Scientist: What surface does this nanobody cover on its target, a ricin B lectin domain-containing protein from Orbiliaceae?

Target: MPAVPQTNASTPAVVLQSGNYSIATVRDPTGAQFYLSRSPSEDRSLLPKPVLVLPKPVTRSPWKITRNSDGTYTIENGGAPVVNIKGQLFAQLQAQAGVETRWRITSVHWQGRDQFIIESVDRAAGWSLKTTDAASVFSFVQPEIKPLASTRSIPPQYQASARFVIQRI

Starting nanobody: QVQLVESGGGLVRPGGSLRLSCAASGSTDAILPMGWYRQAPGKQRELVARIFNEGYAAYADSVKGRFTISRDNAKNAVYLQMNSLKPEDTAVYYCNAVKVRFSREDYWGQGTQVTVSS

The two are predicted to dock like this:
């Protein structure tokens, strides 16, 4: 019996719908997986709150992801949109004019179910982890914004540190 | 600023037990995630256990089932109960607290020696 062919060129693009989601790391070979979240130990100020990679039991509120009319996305936690501050992700508690809150979310489903990359509007940079080592994820890894490397293949392949599992709650 | 003071280290025979304590002080009204690291001579400092402010605990594989981390939020203290100690557990044990603002800030105690020998 012939193997079922897999062709990425014929697979329809996956468009993430507006809704409430978890955003997690790709599972490592041991099955470990961690979640993007605001800290459960935030101070009481209205200053921007860092986005962290945390164990699931300590994560807060689902992410509200809204698909904008221009095809970009706004990603919020606790009513605060995610923004880039000096190459790191923060939830911006106080609206500020001129601050970009839009992101591009692109399916990479050929690399796994519910997997996506998240990029700046101009696609010059995207969300990435400094490490995918499960031991270092216990240590409050902050995602960074940097140019994403991909293979030149069609479809392109991205490293695990730049891929996120986004699942409806 | 957070200051951490460890206690409870000492000399113990293999199979024995010790309980480490770490008291946190300083001006903060947030309960911080806290943990224990250890460093044996000639080795890198390694995470042993961490406890989050709501009580979830995580452990290095080498200590699972033998060590238990706990906290008393009213006293701003964290504890490491170490059972079934092995010579390989010999190290200086450091208390750690983590605060994340724009960058991660780690606070460390001065360390307490644990020696497991026959």
């Amino acid at each position: 019996m012939p193997a079922v062919p897999q062709t990425n060129a014929s697979t329809p693009a996956v468009v993430l719908q507006s809704g409430n989601y978890s955003i997690a790391t790709v599972r490592d070979p041991t099955g470990a997986q961690f979640y993007l979240s605001r800290s459960p130990s935030e101070d009481r100020s209205l200053l921007p709150k860092p986005v962290l990679v945390l164990p699931k039991p300590v994560t807060r509120s689902p992410w509200k992801i809204t698909r904008n009319s221009d095809g970009t996305y706004t990603i919020e936690n606790g009513g605060a949109p995610v923004v880039n501050i000096k190459g790191q992700l923060f939830a911006q508690l106080q609206a500020q004019a001129g601050v970009e809150t839009r992101w591009r979310i692109t399916s990479v489903h050929w690399q796994g179910r519910d997997q996506f990359i998240i990029e700046s509007v101009d696609r010059a940079a995207g969300w990435s982890l400094k490490t995918t080592d499960a031991a270092s994820v216990f240590s409050f890894v902050q995602p960074e914004i940097k140019p994403l490397a991909s293979t030149r293949s069609i479809p392109p392949q991205y490293q695990a540190s730049a891929r996120f599992v986004i699942q409806r709650i | 600023q957070v200051q951490l003071v460890e206690s409870g280290g000492g000399l113990v025979r293999p199979g024995g037990s010790l309980r480490l304590s770490c008291a946190a002080s300083g001006s903060t009204d947030a309960i911080l995630p806290m943990g224990w690291y250890r460093q044996a001579p000639g080795k890198q400092r390694e995470l042993v256990a961490r406890i989050f402010n709501e009580g979830y605990a995580a452990y290095a594989d080498s200590v699972k089932g033998r060590f238990t981390i706990s906290r008393d939020n009213a006293k701003n203290a964290v504890y490491l109960q170490m059972n079934s100690l092995k010579p390989e557990d010999t190290a200086v044990y450091y208390c750690n607290a983590v605060k994340v603002r724009f960058s991660r800030e780690d606070y460390w105690g001065q360390g307490t020696q644990v020696t497991v020998s026959s």

Colleague: It covers mostly loops, rich in proline and phenylalanine, along with a few hydrophobic strand residues and a short polar stretch. All the structures and outcomes we discuss are computed, and none has been measured. Numbering runs sequentially along each chain, without an antibody numbering scheme, and each mutant is built on the running best and compared with it.

Scientist: What does F52S do in CDR2?

Colleague: It is predicted to bind much more weakly. The binder's Phe52 lies against the target's Pro55, Val58 and Phe140, and with serine the nanobody has no reliable placement. A small polar side chain probably cannot cover that hydrophobic patch.

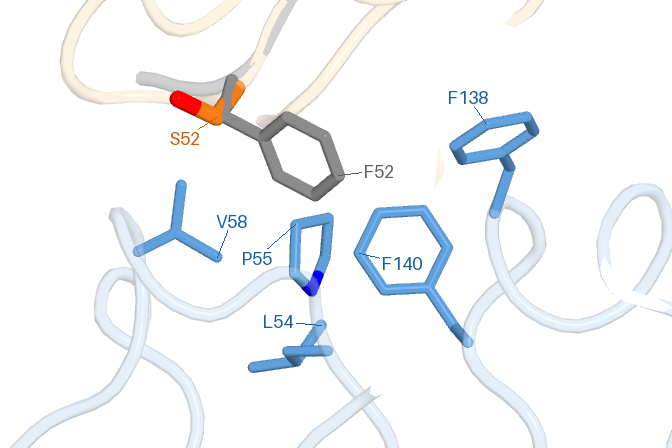
F52S laid onto the earlier pose, with the old side chain gray, the new one orange, and target residues including Pro55, Val58 and Phe140 blue. These views use one predicted model apiece and draw its polar contacts as dashes; only those that persist from model to model count as bonds in the text.

Scientist: And Y56R, in the same loop?

Colleague: Computed binding goes down sharply, and the binding position becomes uncertain. The binder's Tyr56 rests on the target's Pro55, Pro57 and Val58. Aromatic faces stack well on proline rings, which a flexible, charged arginine may imitate poorly.

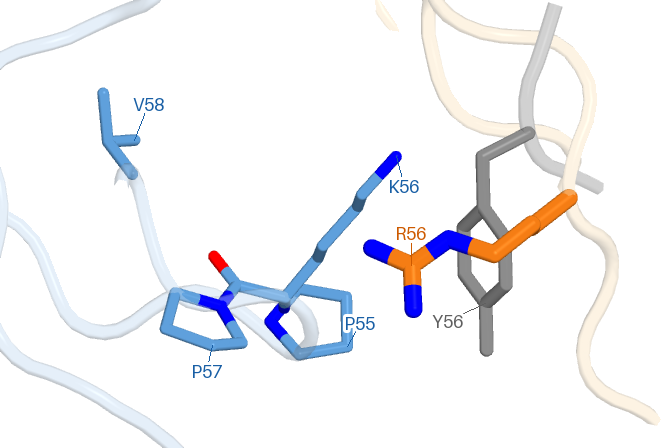
Y56R with target Pro55, Lys56, Pro57 and Val58.

Scientist: What about F52I/E54L?

Colleague: That mutant is expected to be a far weaker binder, with no dependable pose. It replaces both the Phe52 ring and the binder's Glu54, which touches the target's Val58. Isoleucine may be hydrophobic in the wrong shape, but the leucine could also be responsible.

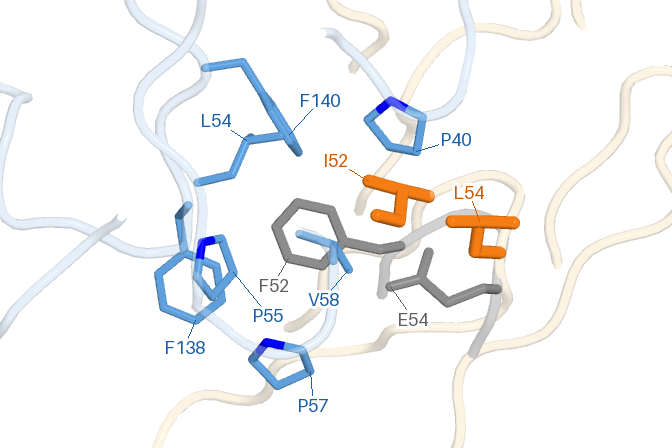
F52I/E54L with target residues including Pro55, Val58 and Phe140.

Scientist: How does A58N fare?

Colleague: It is predicted to bind much more tightly and becomes the running best. The binder's Ala58 touches the target's Phe138, whereas asparagine makes no lasting contact. Meanwhile the binder's Leu32 gains packing against the target's Pro40, and its Asn53 loses both packing and a backbone hydrogen bond with that proline. The loops may settle differently, but these contacts do not clearly explain the gain.

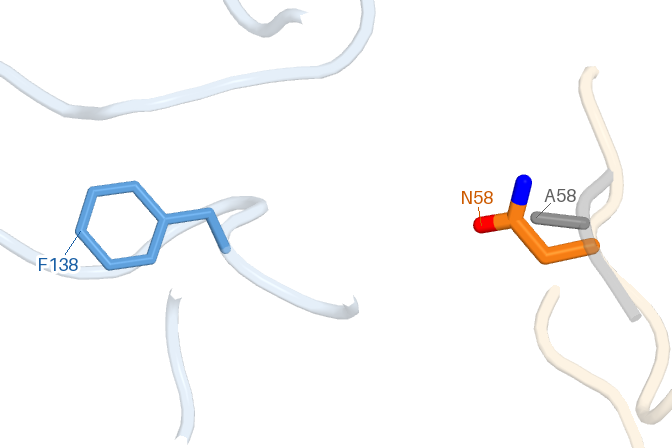
A58N beside target Phe138.

Scientist: With Asn58 in place, what comes of E54L/R104E?

Colleague: The modelled interaction gets much weaker, leaving no trustworthy pose. In the running best, Glu54 forms a salt bridge with the target's Arg60, which leucine cannot make. Arg104 in CDR3 only grazes the target's Ser139, Phe140 and Gln142, and glutamate reverses its charge. Either change could matter.

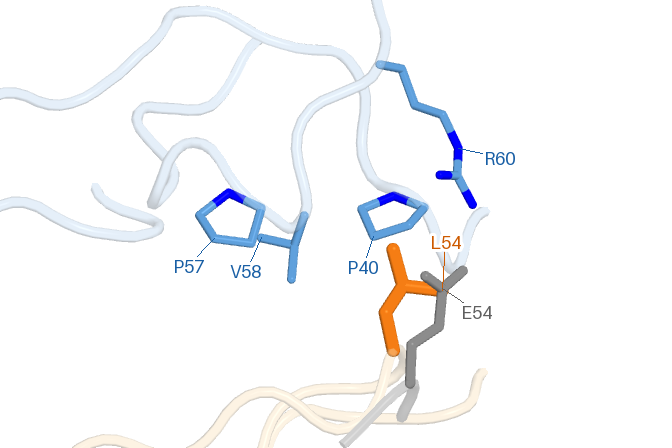
E54L laid onto the earlier pose, near target Pro40, Val58 and Arg60.

Scientist: What about P33V in CDR1?

Colleague: This is predicted to improve binding, so Val33 joins Asn58 in the running best. Both proline and valine sit against the target's Phe140. With the partner unchanged, I can only infer that branched valine fits the ring better or lets the backbone relax.

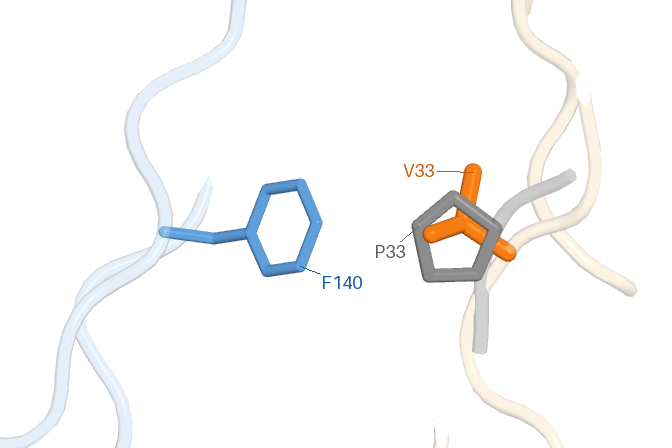
P33V beside target Phe140.

Scientist: And Y56H/F102D?

Colleague: Computed binding falls steeply, and the complex has no convincing arrangement. Histidine gives the binder a smaller, more polar ring where Tyr56 meets the target's prolines. In CDR3, Phe102 lies against the target's Phe90 and hydrogen-bonds through its backbone to the target's Gln142. Aspartate there could put a charge against a nonpolar surface, though the two effects cannot be separated.

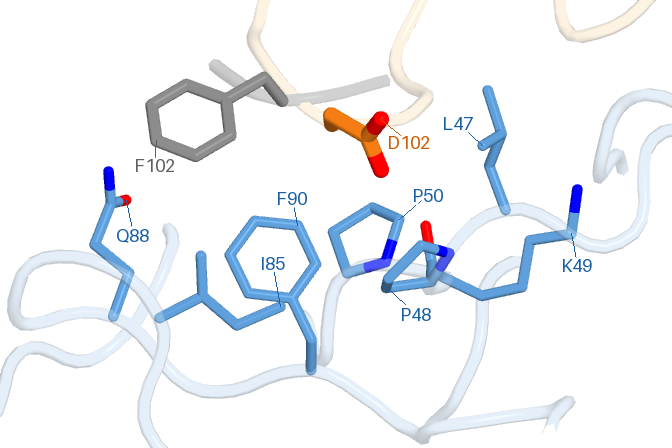
F102D laid onto the earlier pose, among target residues including Pro48, Ile85 and Phe90.

Scientist: What happens with A30I/R104S?

Colleague: It is expected to be a much weaker binder. The binder's Ala30 skims the target's Ser41 and Asp43, while isoleucine skims only Ser41. Ser104 touches the target's Phe140 but lacks the backbone hydrogen bond from Arg104 to the target's Gln142.

The pose also shifts, breaking the backbone hydrogen bonds from the binder's Ile31 to Ser41 and from its Phe102 to Gln142. Its Asp29 moves away from the like-charged Asp43, but that apparently does not compensate.

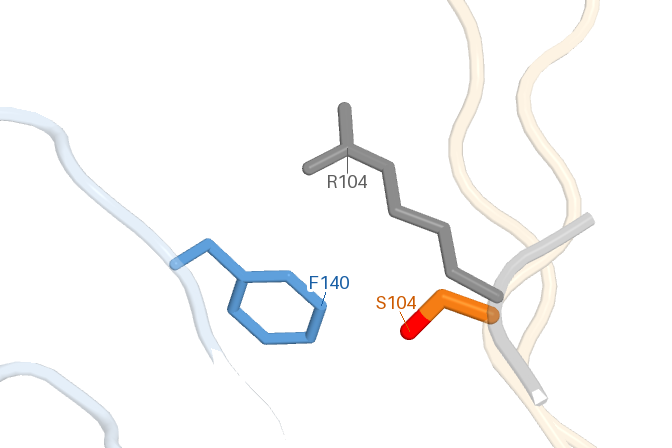
R104S beside target Phe140.

Scientist: How about A30Q/I31Q?

Colleague: The pair is predicted to impair binding severely. The binder's Gln30 packs against and hydrogen-bonds to the target's Asp43, and its Leu32 gains contact with the target's Leu52. However, Gln31 only brushes the target's Ser41, losing the backbone hydrogen bond of Ile31. Perhaps CDR1 is shaped less favorably, and an exposed hydrogen bond, which competes with water, cannot make up for it.

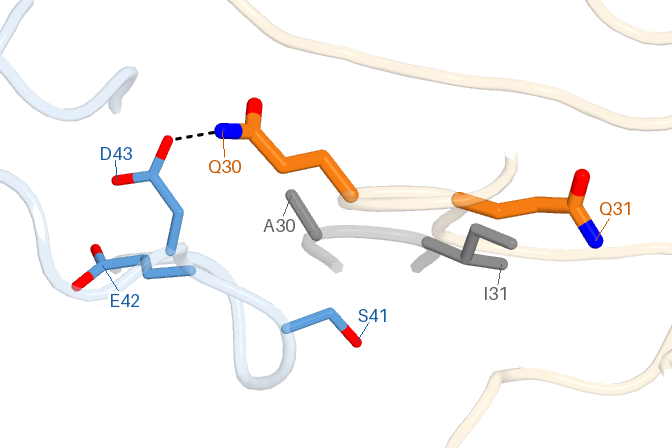
A30Q/I31Q with target Ser41, Glu42 and Asp43.

Scientist: What does D29R/Y59R do?

Colleague: Computed binding stays about the same, and the running best stands. The binder's Arg29 rests against the target's Asp43, replacing an aspartate that brought like charges together. That sounds helpful, but solvent may screen the charges here. Its Arg59 loses the faint contact that Tyr59 has with the target's Phe138.

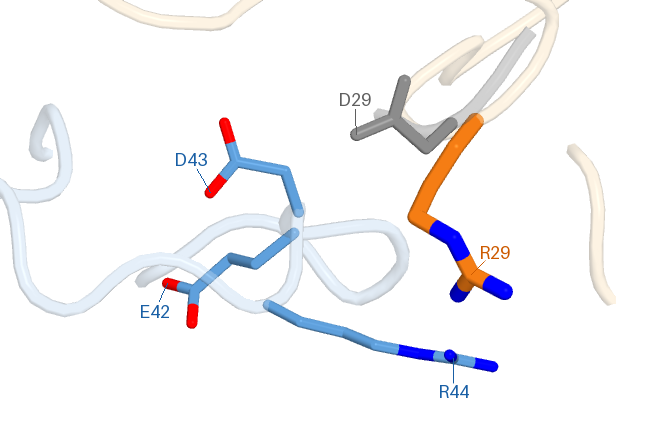
D29R with target Glu42, Asp43 and Arg44.

Scientist: And R50F/S103N?

Colleague: The modelled interaction is essentially unchanged, so neither mutation is kept. The binder's Arg50 hydrogen-bonds to the backbone of the target's Val137 and Phe138 and lies against Phe138 and Phe140. Phenylalanine gives up the hydrogen bonds but packs against all of those residues.

In CDR3, Asn103 trades serine's slight contact with the target's Gln142 for a hydrogen bond to its Gln88. The binder's Leu32 also reaches the target's Leu52. The gains and losses may cancel.

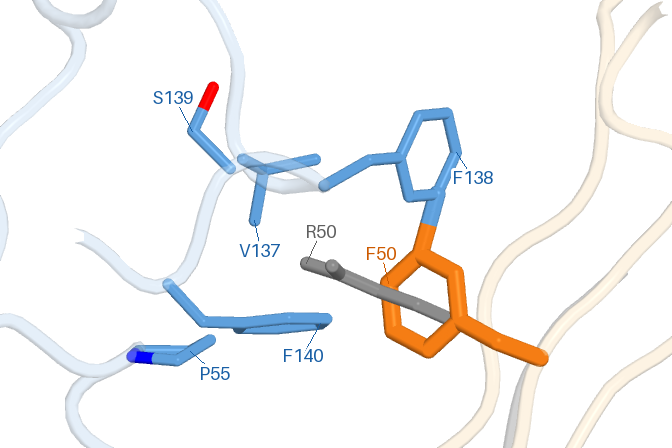
R50F with target residues including Val137, Phe138 and Phe140.

Scientist: What about R50M/F102Q?

Colleague: It is predicted to bind about as tightly as the running best, and is not carried forward. The binder's Met50 retains the packing on the target's Phe138 and Phe140 without arginine's hydrogen bonds. Its Gln102 loses the contacts with the target's Phe90 and Gln142, instead touching the target's Leu47 and hydrogen-bonding to the Pro48 backbone. So position 102 seems able to do without a ring, at least alongside Met50.

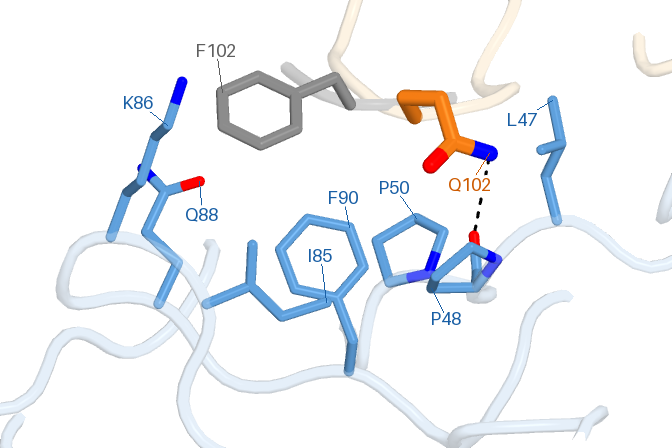
F102Q with target residues including Leu47, Pro48 and Phe90.

Scientist: And Y59R alone?

Colleague: Computed binding holds level, and the running best keeps its tyrosine. Losing the glancing contact with the target's Phe138 appears to cost little. This suggests that D29R was also roughly neutral in the earlier pair.

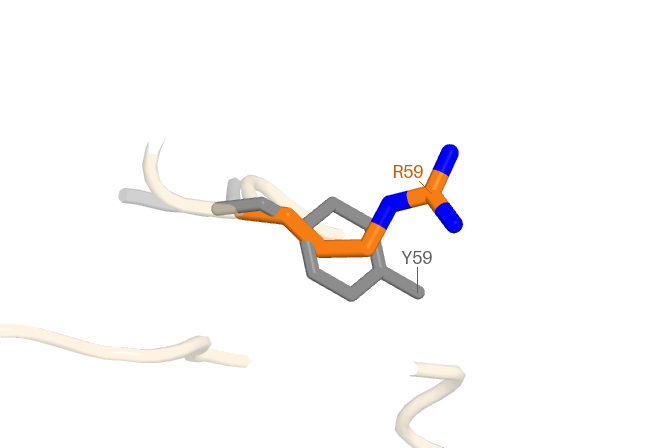
Y59R, with no target residue close enough to be drawn.

Scientist: What comes of E54G/K99Q?

Colleague: That mutant is expected to be a stronger binder and becomes the running best, keeping Val33 and Asn58. Glycine gives up the packing of the binder's Glu54 against the target's Pro40 and Val58. At binder position 99, neither lysine nor glutamine has a lasting target contact.

The binder's Phe102 gains packing on the target's Pro48, while the backbone hydrogen bonds from Ile31 to Ser41 and Phe102 to Gln142 disappear, so those bonds seem dispensable. Glycine may ease the CDR2 turn in a way leucine would not, but neither mutation can be credited alone.

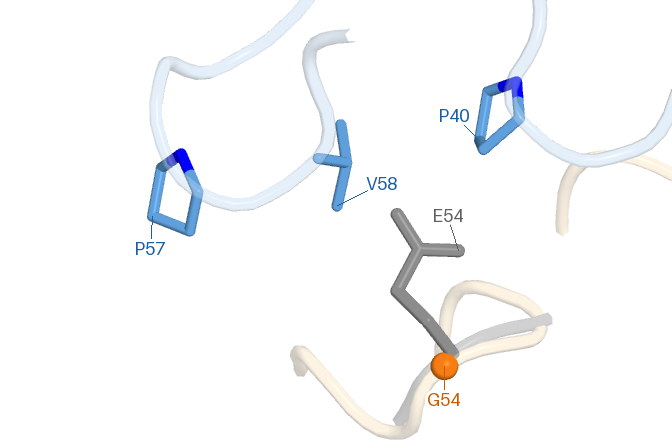
E54G with target Pro40, Pro57 and Val58.

Scientist: From there, what does A30P/V98A do?

Colleague: The modelled interaction gets far weaker, with no credible pose. The binder's Ala30 touches the target's Asp43, and its Val98 sits against the target's Phe140. Proline may distort CDR1, alanine may leave a gap beside that ring, or both.

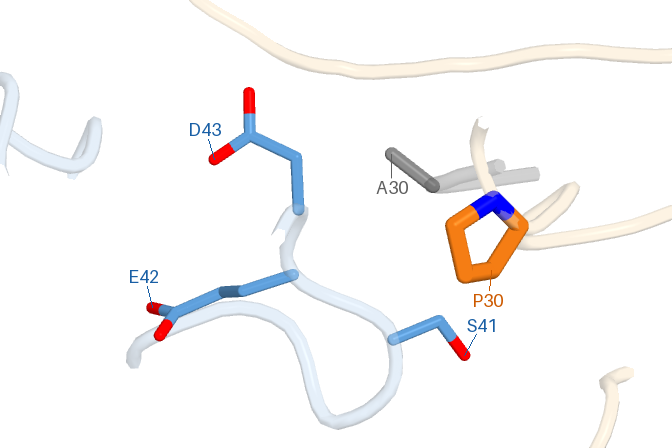
A30P laid onto the earlier pose, near target Ser41, Glu42 and Asp43.

Scientist: And L32W?

Colleague: It is predicted to bind much more weakly, and the nanobody's placement becomes unreliable. The binder's Leu32 nestles among the target's Pro40, Leu54 and Phe140. Tryptophan is probably too bulky for that space.

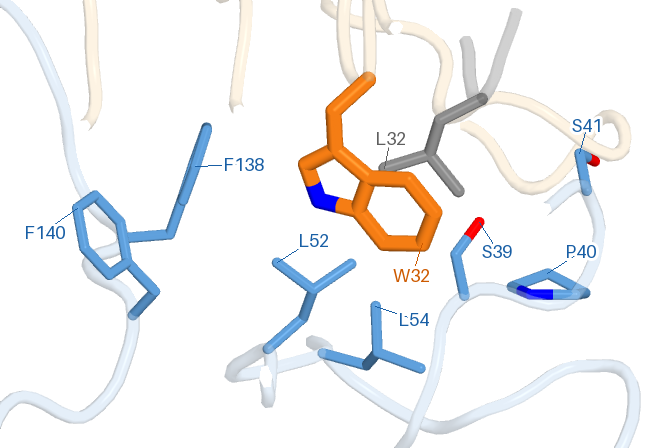
L32W among target residues including Pro40, Leu54 and Phe140.

Scientist: What about Y56K?

Colleague: Computed binding goes down a long way. The binder's Lys56 only grazes the target's Val58, losing tyrosine's packing on Pro55 and Pro57. Together with the arginine result, this suggests that a long, charged chain cannot replace the broad ring.

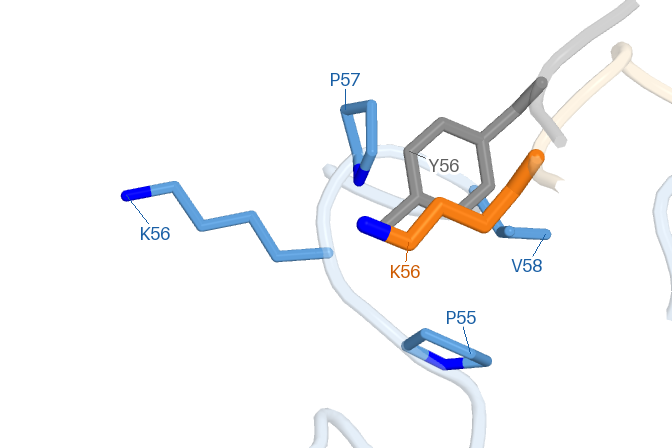
Y56K with target Pro55, Lys56, Pro57 and Val58.

Scientist: Which design is best overall?

Colleague: The one carrying P33V/E54G/A58N/K99Q. It is predicted to bind much more tightly than the starting nanobody, and its modelled interface is a confident one.

Final nanobody: QVQLVESGGGLVRPGGSLRLSCAASGSTDAILVMGWYRQAPGKQRELVARIFNGGYANYADSVKGRFTISRDNAKNAVYLQMNSLKPEDTAVYYCNAVQVRFSREDYWGQGTQVTVSS

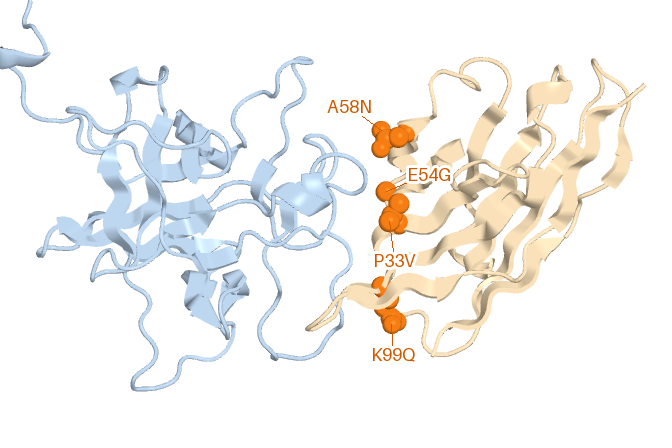
The whole final complex, with the target pale blue, the binder pale orange and the side chains that differ from the start as orange spheres.

Scientist: So what does this target want from a binder?

Colleague: The predictions favor closely fitted hydrophobic packing. The binder's aromatic Phe52 and Tyr56 cover the target's Pro55 and Val58, with tyrosine also reaching Pro57. Medium-sized aliphatic side chains, Leu32, Val33 and Val98, surround the target's Phe140. The binder's Phe102 lies against the target's Pro48, Ile85 and Phe90, although glutamine is tolerated there alongside Met50, and position 50 accepts several large side chains against the target's Phe138.

The predictions also favor Asn58 and the pairing of Gly54 with Gln99, none of which has a steady target contact. They argue against serine at binder position 52, arginine or lysine at 56 and tryptophan at 32. Leucine at 54 and replacements for Ala30 or Arg104 deserve caution, though they appear only in paired mutants. New polar contacts around the rim bring no clear predicted gain, so the hydrophobic fit comes first.